# Reading the interface of a minibinder against TsaE

A tryptophan on a loop marked the site examined here, with leucines, a tyrosine and several acidic residues around it. The target was TsaE from Bacteroidota, a tRNA threonylcarbamoyladenosine biosynthesis protein.

Target sequence: MTLRKPSGAEEVARLILQSHAEARIFAFTGGLGAGKTTLIKALCTVLGVADPTSSPSFAIVNEYRTGSGDPLFHFDLYRLKDPEELEGIGFEEYLDSGHYCFIEWPELAADLLPPGTLHVSLEVAPNGVRTVKLEVR

Starting binder, 78 residues: MSELEREIARLRRRLNELARRVDSPRVPMYQENIRENLQSIRNAGPEKRREYKRYLRRILKRFIRFLERKLREQERRR

The two are predicted to dock like this:
């Protein structure tokens, strides 16, 4: 998939959700400036989240409500000091909940990601076009 | 080669050494993250390359620290 502008992110988000309708746990990777946060916002919009969304800054997780009223959990693991902090917040309980979990910096939780996790990789090509690669692992 | 580039090269060598010794799904994910950030550096304009290199250095240091911890845990189980 390609993403030329932030305004195209909702179209990409719809395609991801249509092509992987069973996926709930999303692991987002990509280098600095690749557009992960923009894509996550678009996914939340498509799922009917009305609240403004942002990457967690002080907490490891933000909770939102989808249009159906279900919780959606957005994690940013960049600030973890120690992977053991994940046990303290009940990270595996979130993963087992059956609700959407959007995980930034999933590398720090790699040992805990269950089979069926959708890995979403964003890369920037030399022409500035972003490529979104999807892999169920 | 600048001092920053030399440090990144040293950190990458250390990470590769640890990657051969640690048995964990962290290893391929860390390696993928580094490849993605190297690509971001290659595609960045001159103004942003230094910033992106400093970011890569920071995440390499973090990955090394976490792999060293994982290696110690792995050795304790033996």
């Amino acid at each position: 998939m390609t993403l030329r502008k932030p305004s195209g992110a909702e179209e990409v988000a719809r395609l991801i959700l249509q092509s992987h309708a069973e996926a709930r746990i999303f692991a987002f990777t990509g280098g600095l400036g690749a557009g992960k946060t923009t894509l996550i916002k678009a996914l939340c919009t498509v799922l009917g989240v009305a609240d403004p969304t942002s990457s967690p800054s002080f907490a490891i997780v933000n909770e939102y409500r989808t249009g159906s009223g279900d919780p959606l959990f957005h994690f940013d693991l960049y600030r973890l000091k120690d992977p053991e902090e994940l046990e303290g917040i009940g990270f595996e309980e979130y993963l087992d909940s059956g609700h959407y979990c959007f995980i930034e910096w999933p590398e720090l939780a790699a040992d805990l990601l269950p089979p069926g996790t959708l890995h979403v990789s964003l890369e920037v090509a030399p022409n500035g076009v972003r490529t979104v690669k999807l892999e169920v692992r | 080669m600048s001092e920053l580039e030399r440090e990144i090269a040293r950190l990458r060598r250390r990470l590769n050494e640890l990657a051969r010794r640690v048995d964990s799904p962290r290893v391929p994910m860390y390696q993928e993250n580094i490849r993605e950030n190297l690509q971001s550096i290659r595609n960045a304009g001159p103004e942003k390359r230094r910033e992106y290199k400093r970011y890569l250095r920071r995440i390499l240091k973090r990955f090394i620290r976490f792999l060293e911890r994982k290696l110690r845990e792995q050795e304790r189980r033996r």

Nothing was measured at the bench; all structures and outcomes here were computed predictions.

The binder met the target mainly through two helices. Helix 2 ran past target Asp111, Glu107 and the loop around Leu32, while helix 3 faced target Tyr78, Trp105 and Leu108. Each step edited the best design so far, called the working design.

## Step 1: Glycine in place of Met29

Binding-wise, the variant with glycine in place of Met29 was predicted to be impaired. On helix 2, the methionine had rested against target Pro106, Glu107 and Ala110, and without it the binder could not be placed reliably. Glycine has no side chain and tends to destabilize helices, so either effect could have contributed. Met29 stayed.

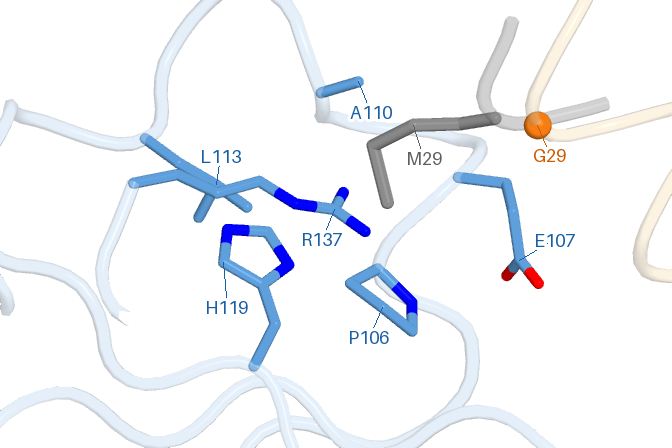
Glycine in place of Met29 near target Pro106, Glu107 and Ala110, with the old side chain gray, the new residue orange and the target's residues blue. Throughout, dashed lines are the polar contacts of just the one model drawn; the discussion ignores those that don't recur across predictions.

## Step 2: Isoleucine in place of Tyr55

Provided isoleucine stood in place of Tyr55, the binder's hold on the target was expected to tighten. Both side chains reached from helix 3 to target Leu32 and Tyr78, so the compact isoleucine may simply have fitted them better.

Elsewhere, binder Asn37 shifted its packing from target Gly31 to Leu32, binder Ser40 joined it there, and binder Arg62 met target Lys81. Binder Arg26 left target Pro83, and binder Asn43 lost its hydrogen bond to the backbone of target Val124. Ile55 entered the working design.

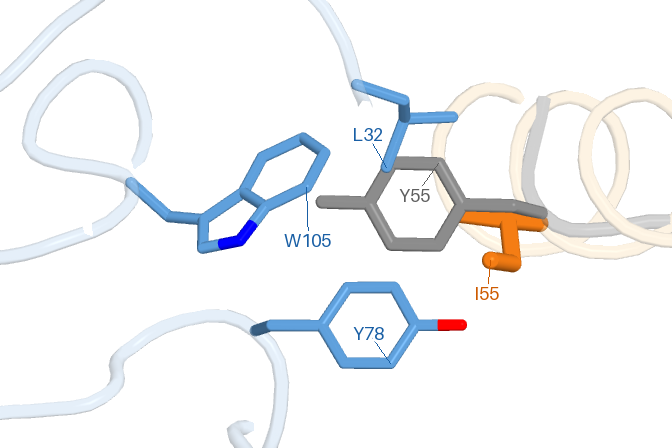
Isoleucine in place of Tyr55 beside target Leu32, Tyr78 and Trp105, with the old binder laid onto the new pose.

## Step 3: Threonine in place of Met29

With threonine in place of Met29, the binder fell far below the working design in predicted binding. The methionine had lain along target Glu107 and Ala110, whereas the variant had no dependable binding position. Threonine is short and branches close to the backbone, so it probably could not span the same distance. The edit was dropped.

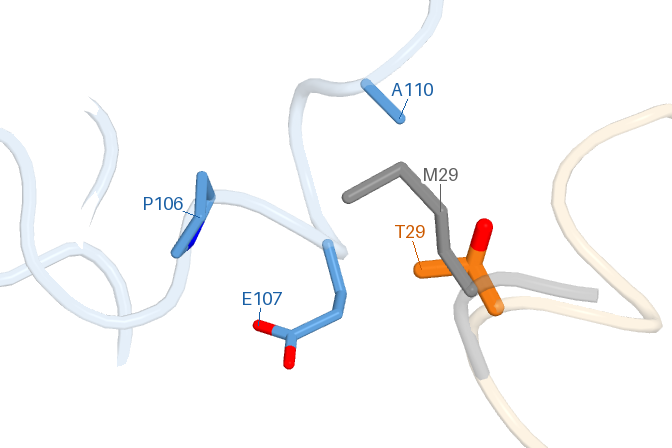
Threonine in place of Met29, with target Pro106, Glu107 and Ala110.

## Step 4: Glutamate in place of Arg62

For glutamate in place of Arg62, the direction of predicted binding was sharply downward. The arginine, on helix 3, had hydrogen-bonded to the backbone of target Leu80 and leaned on target Lys81. No trustworthy complex emerged with glutamate. A carboxylate would plausibly be unwelcome among backbone carbonyls and leucines, especially with target Asp82 nearby. The working design was unchanged.

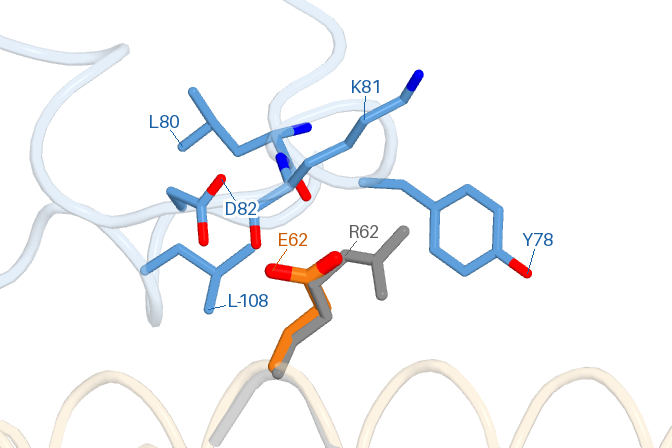
Glutamate in place of Arg62, laid onto the earlier pose near target Leu80, Lys81, Asp82 and Leu108.

## Step 5: Valine in place of Arg58

Computationally, the binder carrying valine in place of Arg58 bound comparably to the working design. Arginine had touched target Tyr78 from helix 3, and valine did the same. In this background, a little nonpolar surface against the ring seemed sufficient, with no need for a positive charge. The edit was not carried forward.

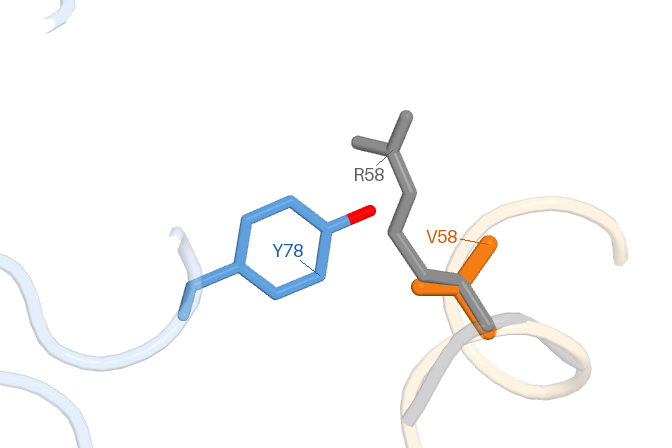
Valine in place of Arg58 beside target Tyr78.

## Step 6: Valine in place of Tyr52

Valine in place of Tyr52 amounted to a large downgrade in modelled binding. This helix 3 tyrosine had covered target Leu32, and the variant's placement was uncertain. Valine was probably too short to stand in for the ring. Although binder positions 52 and 55 shared that leucine, they responded very differently to a smaller, branched side chain. Tyr52 was retained.

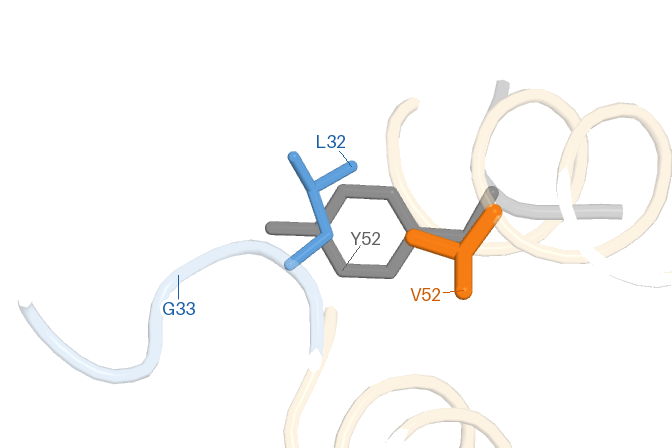
Valine in place of Tyr52 near target Leu32 and Gly33.

## Step 7: Alanine in place of Arg26

In terms of predicted binding, the variant with alanine in place of Arg26 was severely impaired. From helix 2, the arginine had lain against target Asp111, formed a salt bridge with it and hydrogen-bonded to the backbone of target Leu108. Alanine's side chain can make neither polar interaction, which may explain why no convincing complex was found in this background. The edit was set aside.

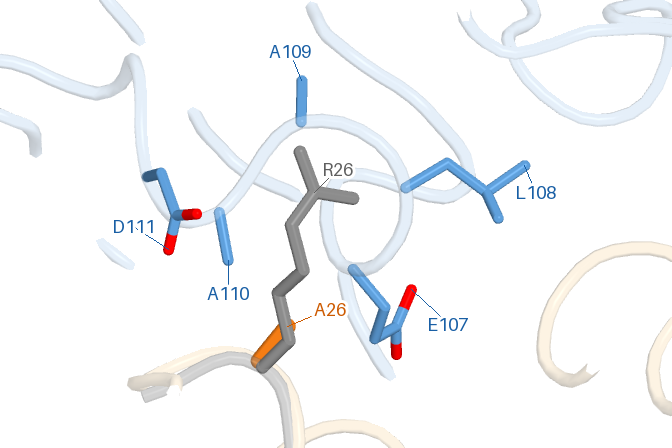
Alanine in place of Arg26, laid onto the earlier pose beside target Glu107 through Asp111.

## Step 8: Asparagine in place of Met29

Once asparagine stood in place of Met29, the binder's hold was expected to loosen greatly. The model could not settle where the variant sat. Like glycine and threonine, asparagine is shorter than methionine, which suggested that covering target Glu107 and Ala110 required reach. The working design kept its methionine.

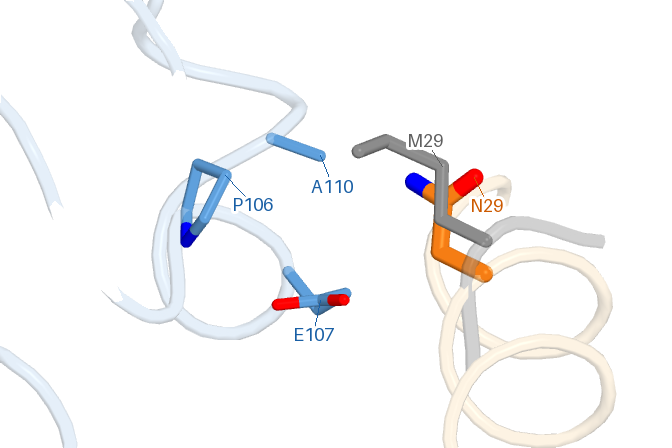
Asparagine in place of Met29, with target Pro106, Glu107 and Ala110.

## Step 9: Lysine in place of Tyr30

With lysine in place of Tyr30, the binder was predicted to underperform the working design by a wide margin. The helix 2 tyrosine had pressed against target Glu107. Lysine offered an opposite charge to that glutamate, yet gave no reliable arrangement of the chains. The broad ring apparently mattered more than a possible ion pair, and Tyr30 stayed.

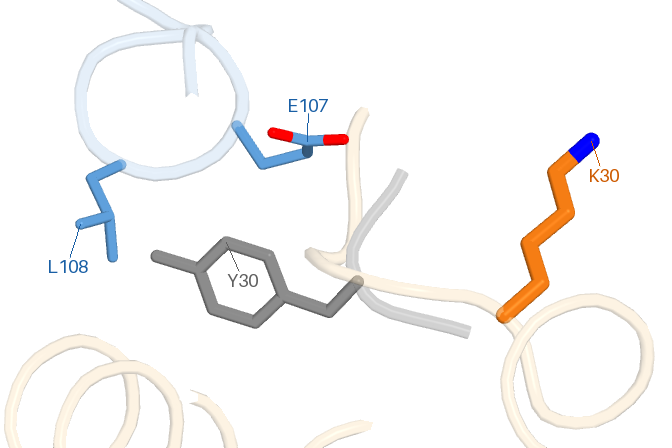
Lysine in place of Tyr30, laid onto the earlier pose near target Glu107 and Leu108.

## Step 10: Leucine in place of Arg26, phenylalanine in place of Asn37

Leucine in place of Arg26 and phenylalanine in place of Asn37 together sent computed binding steeply downward. The arginine had paired with target Asp111, while the asparagine, further along helix 2, had touched target Leu32 and hydrogen-bonded to its backbone. Neither new side chain could supply those polar interactions, and the binder's position became doubtful. The loss could not be divided between the edits, and both were dropped.

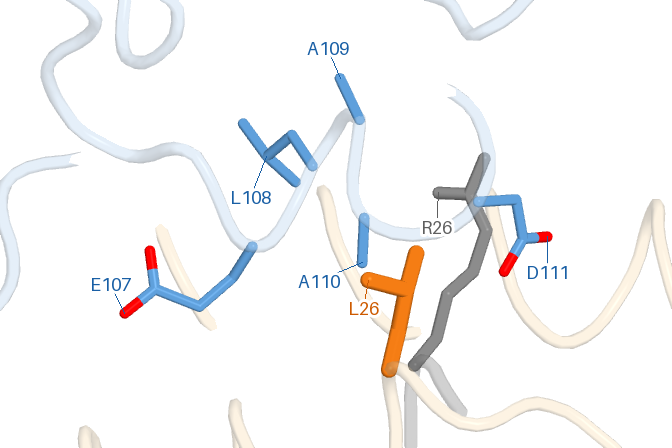
Leucine in place of Arg26, laid onto the earlier pose beside target Glu107 through Asp111.

## Step 11: Glycine in place of Asn33, lysine in place of Arg58

In the computation, the binder carrying glycine in place of Asn33 and lysine in place of Arg58 bound far less favorably than the working design. Asn33, on helix 2, had nestled against target Glu107 and hydrogen-bonded to it, while Arg58 had touched target Tyr78. The variant yielded no credible docking. Because position 58 had tolerated valine, glycine was the likelier cause, although neither edit was tested alone. Neither was kept.

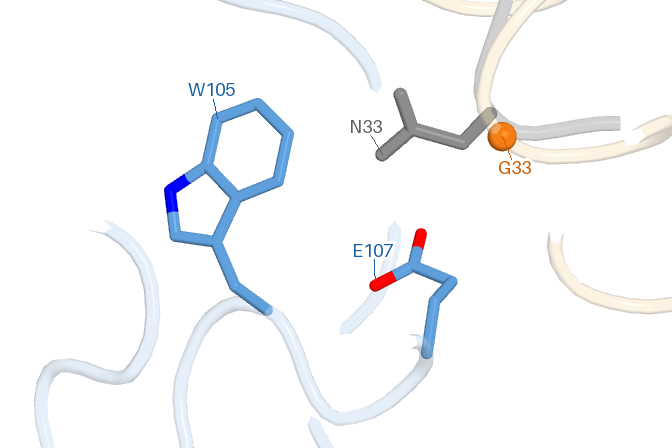
Glycine in place of Asn33 near target Trp105 and Glu107.

## Step 12: Glutamate in place of Asn37, phenylalanine in place of Ile55

Glutamate in place of Asn37 with phenylalanine in place of Ile55 was a major downgrade to predicted binding. Both original residues had contacted target Leu32, and the isoleucine had also met target Tyr78. The new complex was too uncertain to read. Glutamate cannot donate a hydrogen bond as asparagine does, and phenylalanine restored aromatic bulk at position 55, so either might have hurt. Both were discarded.

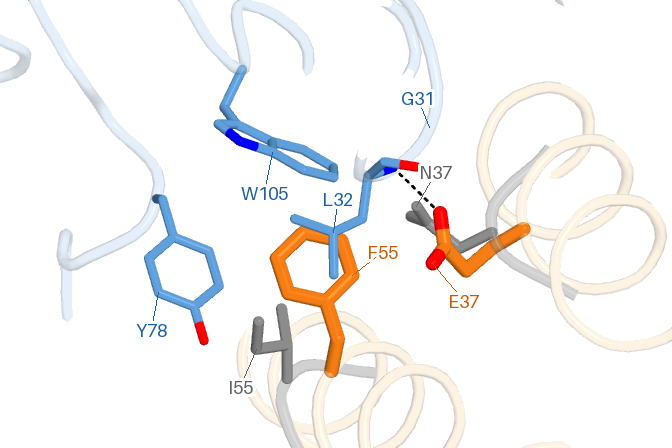
Phenylalanine in place of Ile55 and glutamate in place of Asn37, with target Gly31, Leu32, Tyr78 and Trp105.

## Step 13: Leucine in place of Arg62

Binding-wise, the variant with leucine in place of Arg62 was predicted to be greatly improved. Arginine had bonded to the backbone of target Leu80 and touched target Lys81. Leucine instead settled among target Tyr78, Leu80 and Leu108. This patch seemed to reward nonpolar packing over charge, a reading that also fitted the poor result with glutamate.

Binder Arg58 gained hydrogen bonds to the backbone of target Tyr78 and Arg79, as did binder Arg26 to that of target Glu107. Binder Arg65 and Phe66 lost their contacts with target Asp82. Leu62 joined Ile55 in the working design.

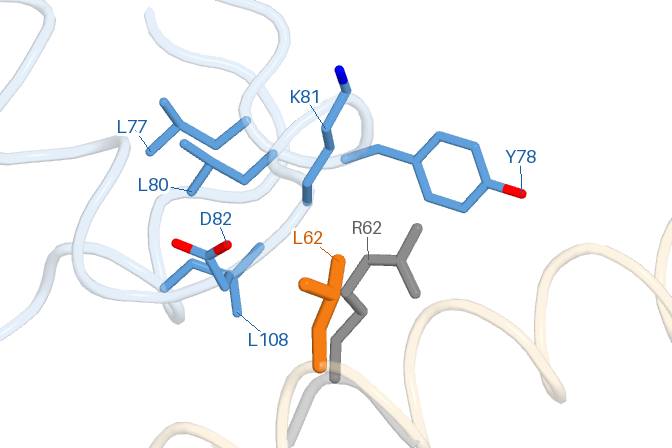
Leucine in place of Arg62 among target Tyr78, Leu80, Lys81 and Leu108.

## Step 14: Lysine in place of Arg65, arginine in place of Lys70

Given lysine in place of Arg65 and arginine in place of Lys70, the binder's grip was expected to stay about the same. On helix 3, Lys65 preserved the hydrogen bond to the backbone of target Lys81 and the contact with target Pro83, and also touched target Asp82. Arg70 found no lasting partner, giving up the salt bridge to target Asp111, and binder Arg26 lost its bond to the backbone of target Glu107. These changes were apparently minor or offsetting, and neither edit was adopted.

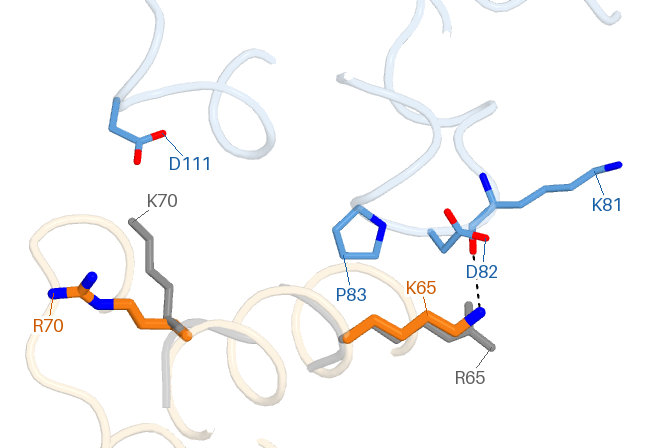
Lysine in place of Arg65 and arginine in place of Lys70, with target Lys81, Asp82, Pro83 and Asp111.

## Step 15: Glutamate in place of Ile55

With glutamate in place of Ile55, the modelled binder underperformed the working design. Isoleucine had by now been contacting target Leu32, Tyr78 and Trp105. Glutamate still touched the leucine and hydrogen-bonded to the tyrosine, but lost the tryptophan. The new bond probably did not repay the cost of putting a charge in nonpolar surroundings.

Binder Ser24 and Pro25 picked up target Asp111, and binder Met29 reached target Pro106, while binder Arg26 lost its bonds to the target backbone and its packing against Asp111. Ile55 stayed.

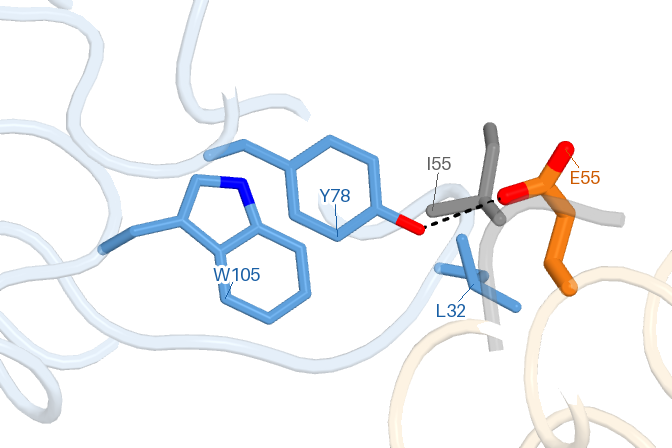
Glutamate in place of Ile55 beside target Leu32, Tyr78 and Trp105.

## Step 16: Alanine in place of Arg26, lysine in place of Met29

For alanine in place of Arg26 together with lysine in place of Met29, the direction of predicted binding was upward. Ala26 made no persistent contact, giving up arginine's links to target Glu107, Leu108 and Asp111. Lys29 lay along target Glu107 and Ala110 as methionine had, despite the like charge of target Arg137 nearby. Binder Arg65 no longer touched target Pro83.

Lysine's length fitted the idea that position 29 needed reach, but the contacts did not explain the gain. Alanine alone had fared very badly in step 7, before Leu62 was present, so either Lys29 or the changed background may have made the arginine dispensable. Neither edit could be credited separately, and both were kept.

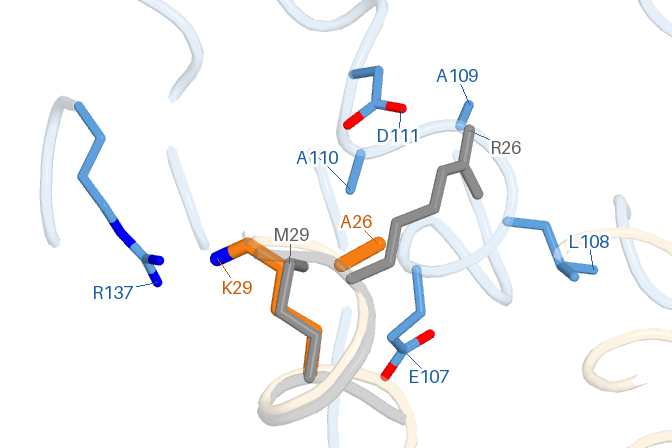
Alanine in place of Arg26 and lysine in place of Met29, with target Glu107, Ala110, Asp111 and Arg137.

## What the target wanted from a binder

The best design overall came from step 16 and carried Ala26, Lys29, Ile55 and Leu62. Its interface was modelled with confidence, and its predicted binding was far better than that of the start.

Final binder: MSELEREIARLRRRLNELARRVDSPAVPKYQENIRENLQSIRNAGPEKRREYKRILRRILKLFIRFLERKLREQERRR

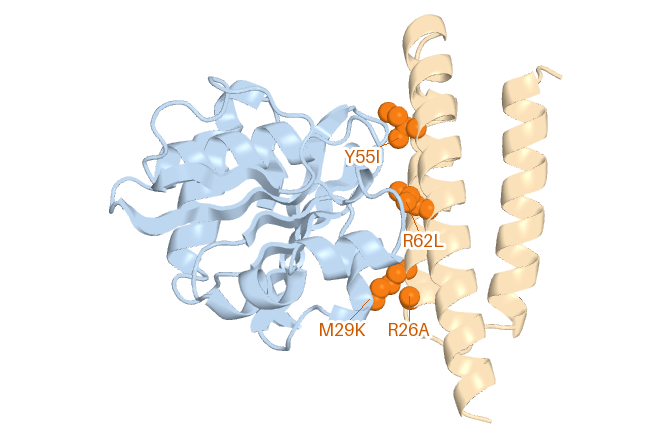
The whole final complex, with the target pale blue, the binder pale orange and the side chains that differ from the start as orange spheres.

On helix 3, the predictions favored aliphatic side chains at the center: isoleucine at 55 against target Leu32, Tyr78 and Trp105, and leucine at 62 against target Tyr78, Leu80 and Leu108. They preferred tyrosine to valine at 52, while position 58 tolerated valine when tested. Binder Ile59, Phe63 and Phe66 extended the nonpolar face, and binder Arg69 paired with target Glu84 and Glu87, though none of these was varied.

On helix 2, they favored a long side chain at 29 and tyrosine at 30, both against target Glu107. Hydrogen-bonding asparagines at 33 and 37 also looked worth preserving, on the weaker evidence of paired edits.

The predictions argued against short residues at 29, lysine at 30 and glutamate at 55 or 62. Removal of binder Arg26 called for caution, since it was tolerated only in the design that also carried Lys29 and Leu62.